# Substitutions in an antibody Fv against a clostridial DUF3791 domain-containing protein

Target (residues written without a prefix): MINEKEMDFVVYCVENLANYINEDSVKVFDLLDENELIEGYILKFYDILHTQGKVWIVEDLVEQLEKSGCDEYVSK

Starting Fv (heavy chain H:, light chain L:, each numbered sequentially): VH: EVQLVQSGAEVKKPGESLKISCKGSGYTFTKHAIGWVRQMPGKGLEWMGVIYPTIDTTRYSPSFQGQVTISADKSISTAYLQWSSLKASDTAMYYCARDMYDDDEIGGGPGYDVWGKGTTVTVSS VL: QSVLTQPPSASGTPGQRVTISCSGSSSNIGSGYVYWYQQLPGTAPKLFIYRNNKRPSGVPDRFSGSKSGTSASLAISGLRSEDEADYYCAADIDDSPNAVFGTGTKVTVL

Co-folded model of the target and the binder:
Amino acid sequence: MINEKEMDFVVYCVENLANYINEDSVKVFDLLDENELIEGYILKFYDILHTQGKVWIVEDLVEQLEKSGCDEYVSK
Amino acid sequence: EVQLVQSGAEVKKPGESLKISCKGSGYTFTKHAIGWVRQMPGKGLEWMGVIYPTIDTTRYSPSFQGQVTISADKSISTAYLQWSSLKASDTAMYYCARDMYDDDEIGGGPGYDVWGKGTTVTVSS
Amino acid sequence: QSVLTQPPSASGTPGQRVTISCSGSSSNIGSGYVYWYQQLPGTAPKLFIYRNNKRPSGVPDRFSGSKSGTSASLAISGLRSEDEADYYCAADIDDSPNAVFGTGTKVTVL
């Protein structure tokens, strides 16, 4: 069950990552979801992640996508 | 009681390796980050880096990147700060500190709400 | 690079109000949150203010924090002898996961 604070954090992550890699937010959400990072990372570790600033979160999510083999989408 | 218990004082020579520890107790270790802070004699506080044991993520201050290694062993609730080759300029007090957990505001930034008592490291020839 | 500048000292008599400034930049105080730590002589720092103006449980309400633009302030009302300590501001840095500490202010109770 996802509460409003958890949903707001997902939006926060998606929007900041989209800005960083200069991509459409919908495409970034799909990329994260396809690699199981929405539920399997962002929501799973909400308590640890949600207090971190935008640069921290973006750099971490880029790292998670690279571990999932998505280098071509997160390269600048 | 929530505590961070740091290993004892160290007296070393330049070029020696060292690993100091920070054991958390009285709370769920893996729900919090552990930061390391240096305080040189008579000087202010310097942030060195942080580890997030649950997600196995480590971040370093640019001044300390490549100079130290931060690690953790979740099975014994312990974080570590490690040098491969100490310098006299590493003489300082080293604190570990726990990041706040229970703030629900997104991007609110954590504060270090629990501190160890520090480990004095003296490096002299 | 990032440095938070504080006055090296401040003083007051018991009962007075003491204010400590913390000057930064748009990349730290201007875009992030400010924290304040008290360090009593020979002891570890203790968190007194987080996220600009909030107090952890157990910190007296005579301590208050504020932030405006690229500057922050810690105010101690009703100064007491046990408040004699070093005080450090800290802030998140917008362009990295780093925290930065201020230069520190020694508060003396006269």
């Amino acid at each position: 069950m996802i509460n409003e604070k958890e949903m707001d954090f997902v939006v926060y992550c998606v929007e900041n990552l989209a800005n960083y890699i200069n991509e459409d937010s919908v495409k970034v959400f799909d990329l994260l979801d396809e690699n199981e990072l929405i539920e399997g990372y962002i929501l799973k570790f909400y308590d640890i992640l949600h207090t971190q600033g935008k640069v921290w979160i973006v750099e971490d999510l880029v790292e998670q996508l690279e571990k999932s083999g998505c280098d071509e989408y997160v390269s600048k | 009681e929530v505590q961070l218990v740091q290993s004892g004082a160290e007296v070393k020579k330049p070029g020696e390796s060292l690993k100091i520890s920070c054991k958390g107790s009285g709370y769920t270790f893996t729900k919090h980050a552990i930061g390391w802070v240096r305080q040189m004699p008579g000087k202010g506080l310097e942030w060195m880096g942080v580890i997030y044991p649950t997600i196995d993520t480590t971040r370093y201050s640019p001044s300390f990147q490549g100079q130290v290694t931060i690690s953790a062993d979740k099975s014994i609730s312990t974080a570590y700060l490690q040098w491969s080759s100490l310098k006299a300029s590493d003489t300082a007090m080293y604190y570990c500190a726990r990041d706040m957990y229970d703030d629900d505001e997104i991007g609110g930034g954590p504060g270090y709400d629990v501190w160890g008592k520090g480990t004095t490291v003296t490096v002299s020839s | 690079q990032s440095v938070l500048t504080q006055p090296p000292s401040a003083s007051g008599t018991p009962g007075q109000r003491v204010t400590i400034s913390c000057s930064g930049s748009s990349s730290n105080i201007g875009s992030g949150y400010v924290y304040w730590y008290q360090q009593l002589p020979g002891t570890a720092p203790k968190l007194f203010i987080y996220r600009n103006n909030k107090r952890p449980s157990g910190v007296p309400d005579r301590f208050s924090g504020s932030k405006s633009g690229t500057s922050a302030s810690l105010a101690i009302s009703g100064l007491r002898s046990e408040d004699e300590a070093d005080y450090y501001c800290a802030a998140d840095i917008d362009d990295s996961p780093n925290a930065v500490f201020g230069t520190g202010t020694k508060v003396t109770v006269l």

All structures and binding effects described here are computed predictions, not measurements.

## H:Y101→R + H:G107→F

With H:Y101→R + H:G107→F, the binder is predicted to bind worse than its parent, the starting design. Both positions lie in CDR-H3. In the parent, H:Y101 rests against D47 and hydrogen-bonds to it, while H:G107 forms a backbone-to-backbone hydrogen bond with H50. The mutant cannot be placed on the target with confidence, so its contacts offer no explanation.

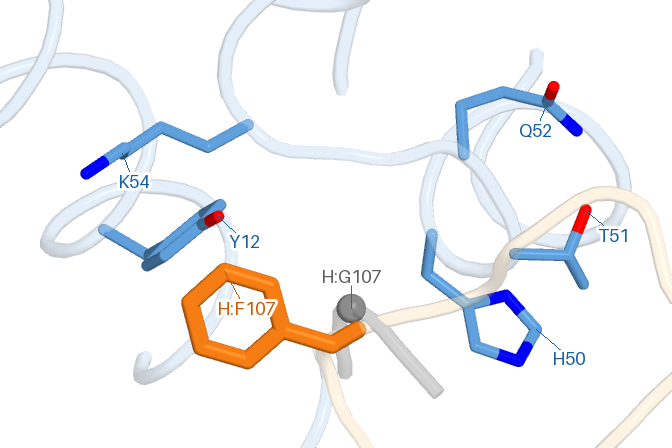
H:G107→F near Y12, H50 and Q52, with the old side chain gray, the new one orange and target residues blue. Only one of the repeated predictions is pictured each time, with dashes for its possible hydrogen bonds; a bond that most other predictions lack is treated as absent in the text.

## H:T30→R + H:G107→P

With H:T30→R + H:G107→P applied, binding is expected to be reduced. H:T30, in CDR-H1, only grazes I48 in the parent. Proline lacks an amide hydrogen and restricts the backbone, which could disturb the bond between H:G107 and H50. The mutant's pose is again uncertain, however, and neither substitution can be singled out.

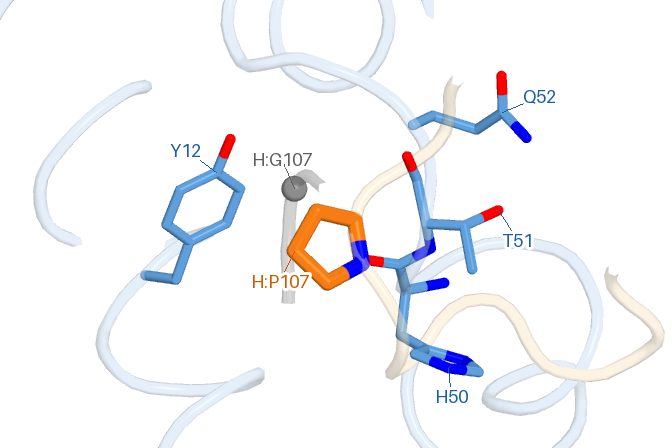
H:G107→P near Y12, H50 and T51, with the mutant superimposed on the parent's pose.

## H:Y52→L

Predicted binding improves after H:Y52→L. In CDR-H2, the tyrosine lies against I48, Q52 and W56 and hydrogen-bonds to Q52. Leucine gives up that bond but keeps the same neighbors, and L:P97 gains contact with E59. The inference is that nonpolar fit matters more in this patch than the hydroxyl does. This mutant becomes the parent.

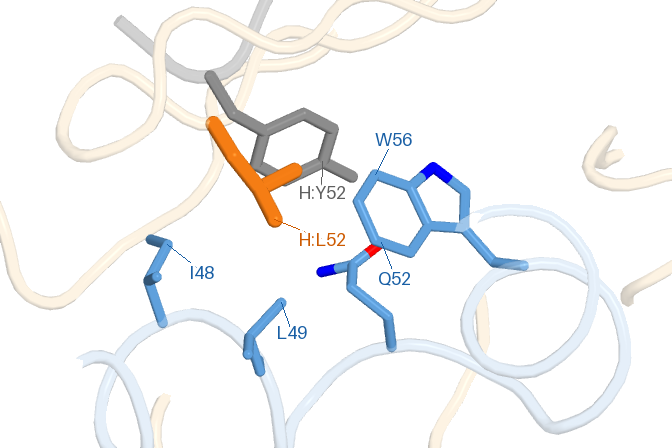
H:Y52→L among I48, L49, Q52 and W56.

## H:L52→Q

H:L52→Q lowers predicted binding relative to the new parent. Glutamine retains contact with I48 but loses Q52 and W56. The hydrogen bonds from H:Y101 to D47 and from H:D103 to K5 also disappear. A polar amide seems a poor replacement for leucine between an isoleucine and a tryptophan, and leucine stays.

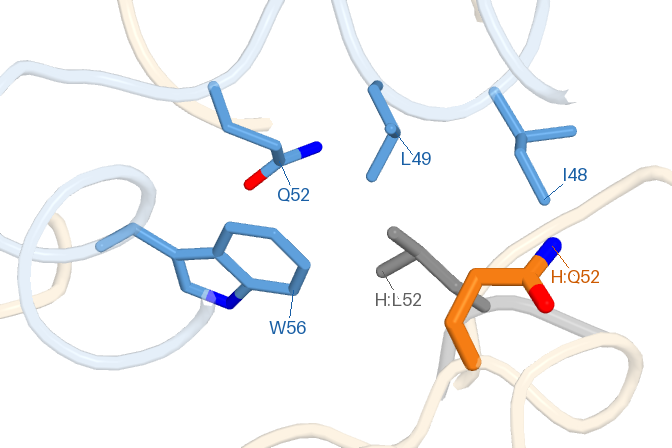
H:L52→Q beside I48, Q52 and W56.

## H:M100→R + L:G32→Y

The pair H:M100→R + L:G32→Y is a predicted improvement on the parent. In CDR-L1, the glycine has no lasting contact with the target, whereas tyrosine lies along K54 and hydrogen-bonds to it. An aromatic ring suits the aliphatic stem of a lysine. In CDR-H3, arginine only brushes T51, as methionine did.

Nearby, H:D103 trades a backbone hydrogen bond to K5 for one to Y46, settles against K5 and approaches the similarly charged D47, while H:I55 leaves Y41. The tyrosine offers the more visible explanation, but neither substitution is tested alone. Both are carried forward.

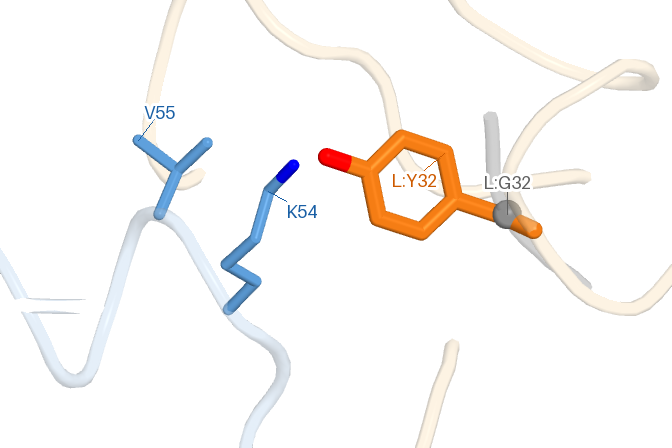
L:G32→Y beside K54 and V55.

## H:V50→F + H:Y101→M

As for H:V50→F + H:Y101→M, the binder ends up with weaker predicted binding. Phenylalanine in CDR-H2 presses against Q52 and W56, which valine hardly reaches. Methionine contacts I48 but abandons the tyrosine's hydrogen bond to D47 and its packing with D47, H50 and T51. H:L52 also loses I48, and H:D99 its bond to Q52. The added packing and new backbone bonds to H50 and T51 apparently fail to compensate.

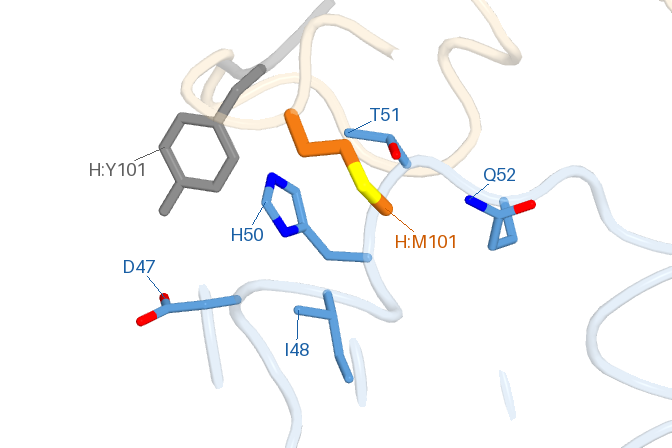
H:Y101→M near D47, I48, H50 and T51.

## H:Y101→I + H:G107→L

With H:Y101→I + H:G107→L in place, modelled binding is reduced. Isoleucine holds none of the tyrosine's contacts. Leucine reaches Y12, but the backbone bond from that position to H50 is gone. So are the backbone bonds linking H:D102 to H50 and H:D103 to Y46, which suggests that CDR-H3 as a whole sits less well.

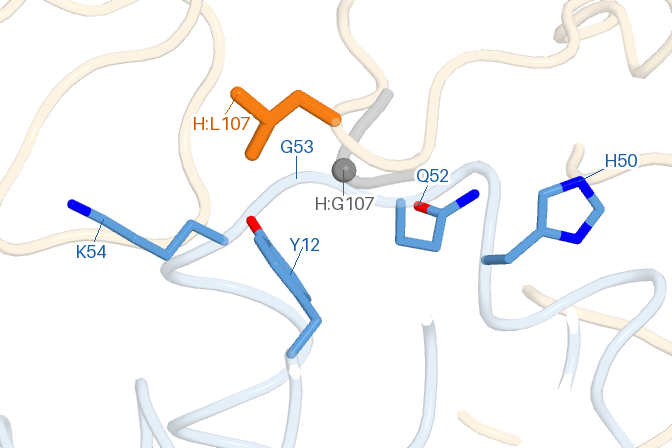
H:G107→L near Y12, H50 and Q52.

## H:D103→T

Predicted binding remains comparable after H:D103→T. The CDR-H3 aspartate touches K5 and makes a backbone hydrogen bond to Y46, but also lies near the negative D47. Threonine merely skims H50, and L:Y32 loses its bond to K54. Relief of charge repulsion may offset the lost contacts. The parent is retained.

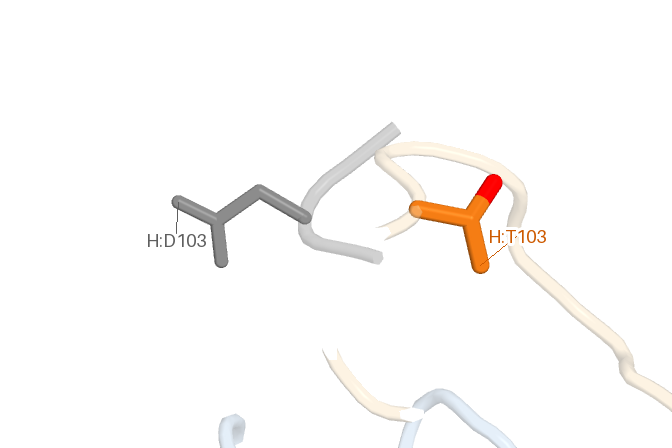
H:D103→T, with the parent superimposed on the mutant's pose and no target residue near enough to draw.

## H:I55→W + L:D94→Y

H:I55→W + L:D94→Y sends predicted binding far below the parent's. In CDR-H2, tryptophan extends the isoleucine's contact with F45 to Y41, I48 and L49. In CDR-L3, tyrosine gives up the aspartate's salt bridge to K54 for a glancing contact with V55. H:Y101 and H:D102 also lose their hold on H50. The missing charge pair is a plausible cause, although the bulky tryptophan could equally be displacing the binder.

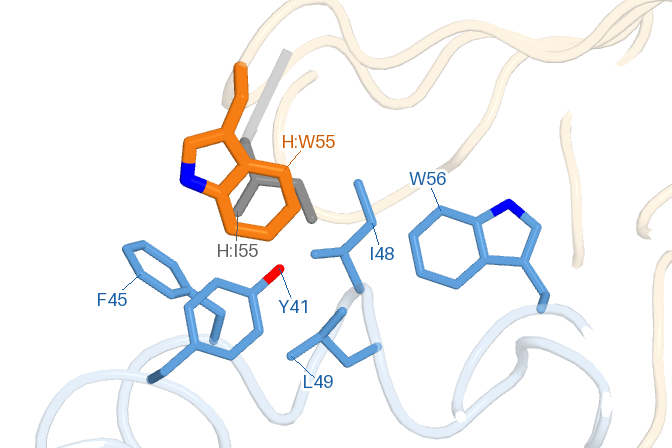
H:I55→W among Y41, F45, I48 and L49.

## H:L52→M + H:Y101→I

The combination H:L52→M + H:Y101→I is a predicted step back from the parent. Methionine keeps the leucine's neighbors and adds L49, while isoleucine scarcely reaches D47 and T51. As in the earlier mutant containing H:Y101→I, the backbone bonds of H:D102 and H:D103 to H50 and Y46 vanish. That recurrence suggests the tyrosine helps position the loop, and a salt bridge gained between H:K31 and D47 does not make up the difference.

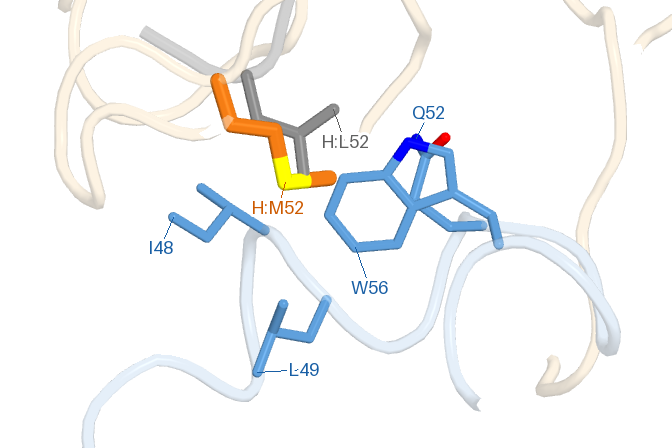
H:L52→M among I48, L49, Q52 and W56.

## H:L52→F + H:G108→E

As for H:L52→F + H:G108→E, the binder is expected to bind far worse. Phenylalanine meets the same residues as leucine. In CDR-H3, H:G108 lies lightly along the target from H50 to G53; with glutamate there, both it and H:G109 form backbone bonds to T51. Meanwhile H:D103 loses its packing with K5, and L:Y32 its bond to K54. These changes do not clearly account for so large a drop.

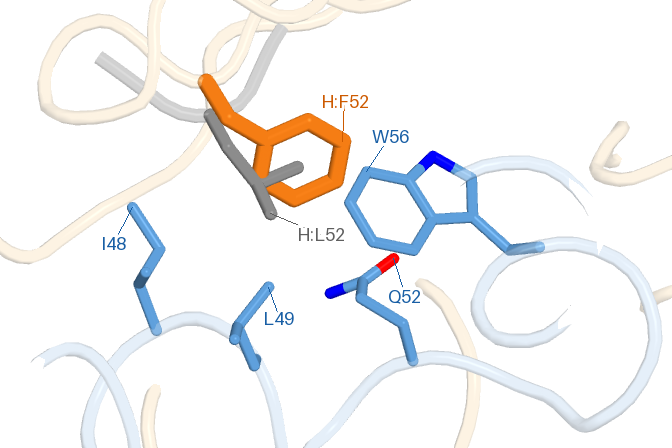
H:L52→F among I48, L49, Q52 and W56.

## H:L52→I + H:D99→A

With H:L52→I + H:D99→A applied, predicted binding is greatly reduced. Isoleucine preserves contact with I48, Q52 and W56, though it branches closer to the backbone than leucine. Alanine, at the base of CDR-H3, loses the aspartate's hydrogen bond to Q52 and makes no persistent contact of its own. The packing of H:D103 with K5 and the bond from L:Y32 to K54 are again lost. Either substitution could be responsible.

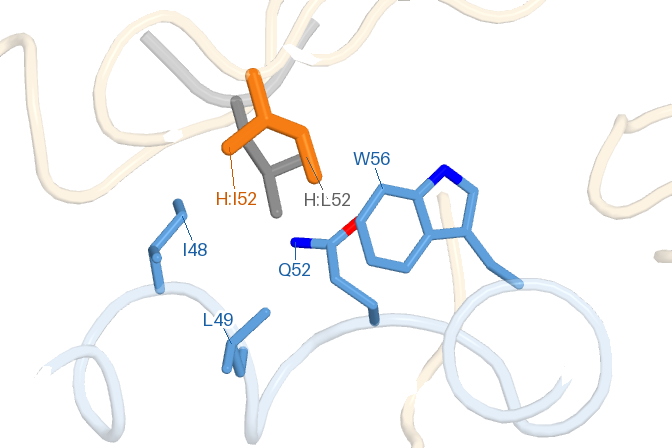
H:L52→I among I48, L49, Q52 and W56.

## H:A33→G + H:D99→V

Computed binding improves after H:A33→G + H:D99→V. In CDR-H1, alanine lightly touches I48 and Q52, and glycine only I48. Valine gives up the hydrogen bond to Q52 and just grazes T51 and Q52, while H:R59 gains packing with D60.

The aspartate's bond is therefore dispensable in this setting, and its loss alone is unlikely to explain the preceding mutant. Valine may remove a partly buried charge while filling more space than alanine, but the contacts explain little and the glycine may contribute. Both substitutions enter the parent.

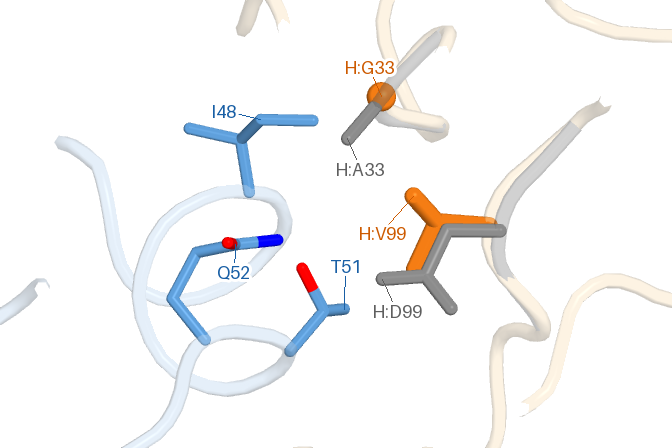
H:D99→V and H:A33→G near I48, T51 and Q52.

## H:I106→M + H:G107→S

H:I106→M + H:G107→S lowers predicted binding sharply. Methionine occupies the isoleucine's place in CDR-H3, against D8, F9 and Y12. Serine contacts Y12 and hydrogen-bonds to the backbone of Q52, both only loosely approached by glycine in this parent. Elsewhere, H:T54 leaves I48, and the backbone bond of H:D103 shifts from Y46 to K5. The local contacts do not explain the loss; the loop may need the flexibility of glycine or the shape of isoleucine.

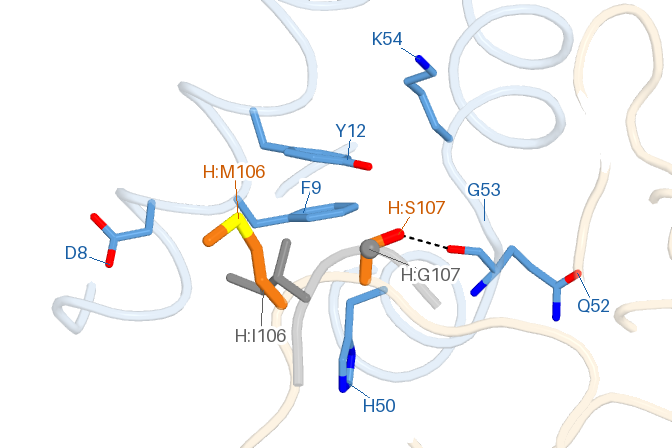
H:I106→M and H:G107→S near D8, F9, Y12 and Q52.

## H:Y101→E

The single substitution H:Y101→E is a large predicted regression. The tyrosine's hydrogen bond to D47 and its packing with D47 and H50 disappear, and glutamate finds no stable partner. H:D103 also loses its bond to Y46. This mutant isolates the position: losing the ring and hydroxyl probably unseats the loop, and a negative charge near D47 may add to the cost.

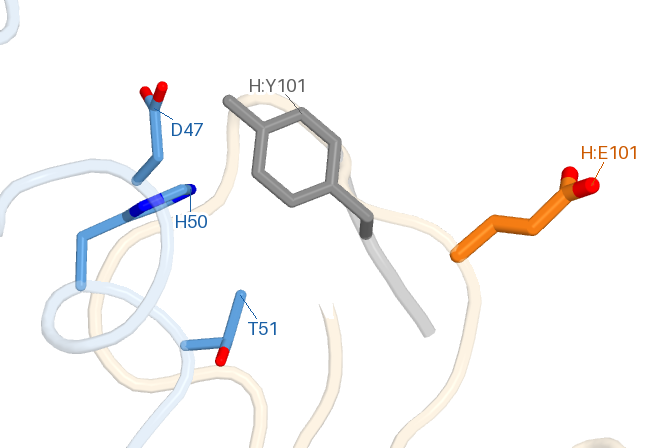
H:Y101→E near D47, H50 and T51.

## H:T57→D

As for H:T57→D, the binder ends up with much weaker predicted binding. This CDR-H2 position contacts W56 with either side chain, but aspartate brings a negative charge close to D60 and E63. Across the interface, L:Y32 and L:D94 lose their polar links to K54, and L:P97 leaves V55. Repulsion from the acidic patch plausibly shifts the whole Fv. The parent is kept.

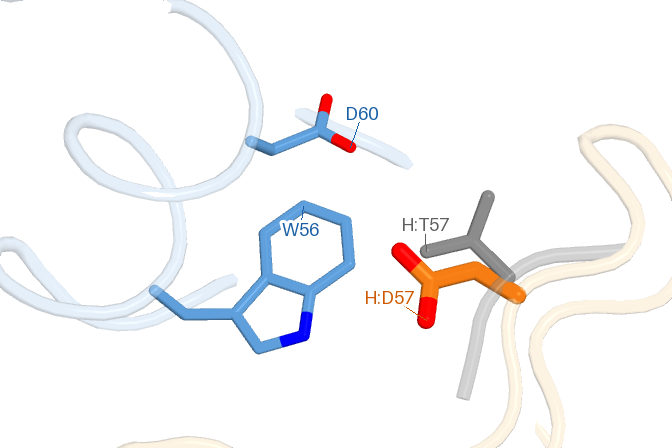
H:T57→D beside W56 and D60.

## The resulting design

The best design carries H:A33→G + H:Y52→L + H:D99→V + H:M100→R + L:G32→Y. It is predicted to bind far better than the starting Fv, with moderate confidence in the modelled interface.

Final sequence: VH: EVQLVQSGAEVKKPGESLKISCKGSGYTFTKHGIGWVRQMPGKGLEWMGVILPTIDTTRYSPSFQGQVTISADKSISTAYLQWSSLKASDTAMYYCARVRYDDDEIGGGPGYDVWGKGTTVTVSS VL: QSVLTQPPSASGTPGQRVTISCSGSSSNIGSYYVYWYQQLPGTAPKLFIYRNNKRPSGVPDRFSGSKSGTSASLAISGLRSEDEADYYCAADIDDSPNAVFGTGTKVTVL

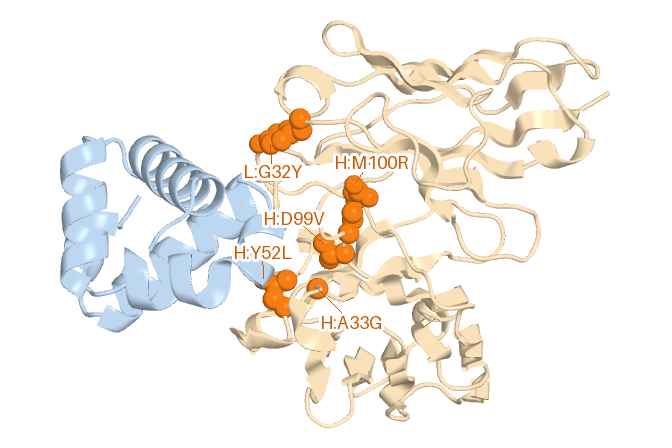
The final complex, with the target pale blue, the binder pale orange and side chains that differ from the start as orange spheres.

## What the predictions favor against this target

The patch formed by F45, I48 and W56 favors modest, uncharged side chains: H:L52, H:T54, H:I55 and H:T57. Leucine at H:52 outperforms both tyrosine and glutamine in single substitutions. Next to it, the acidic D60 and E63 pair with the positive H:R59, and a negative charge at H:57 is best avoided.

In CDR-H3, the predictions favor tyrosine at H:101, supplying a ring and a hydrogen bond at D47 and H50. H:I106 covers D8, F9 and Y12, and the acidic H:D103 and H:D104 pair with K5, although H:103 tolerates threonine. The glycines at H:107 and H:108 are safest kept: every mutant replacing one fares worse, though each also carries another substitution. Valine at H:99 is favored together with glycine at H:33.

On the light chain, K54 is met by the aromatic L:Y32, introduced along with H:R100, and by the acidic L:D94, while L:P97 rests against V55, W56 and E59. Extra bulk that adds local contacts while disturbing these links or the backbone bonds of CDR-H3 generally accompanies weaker predicted binding.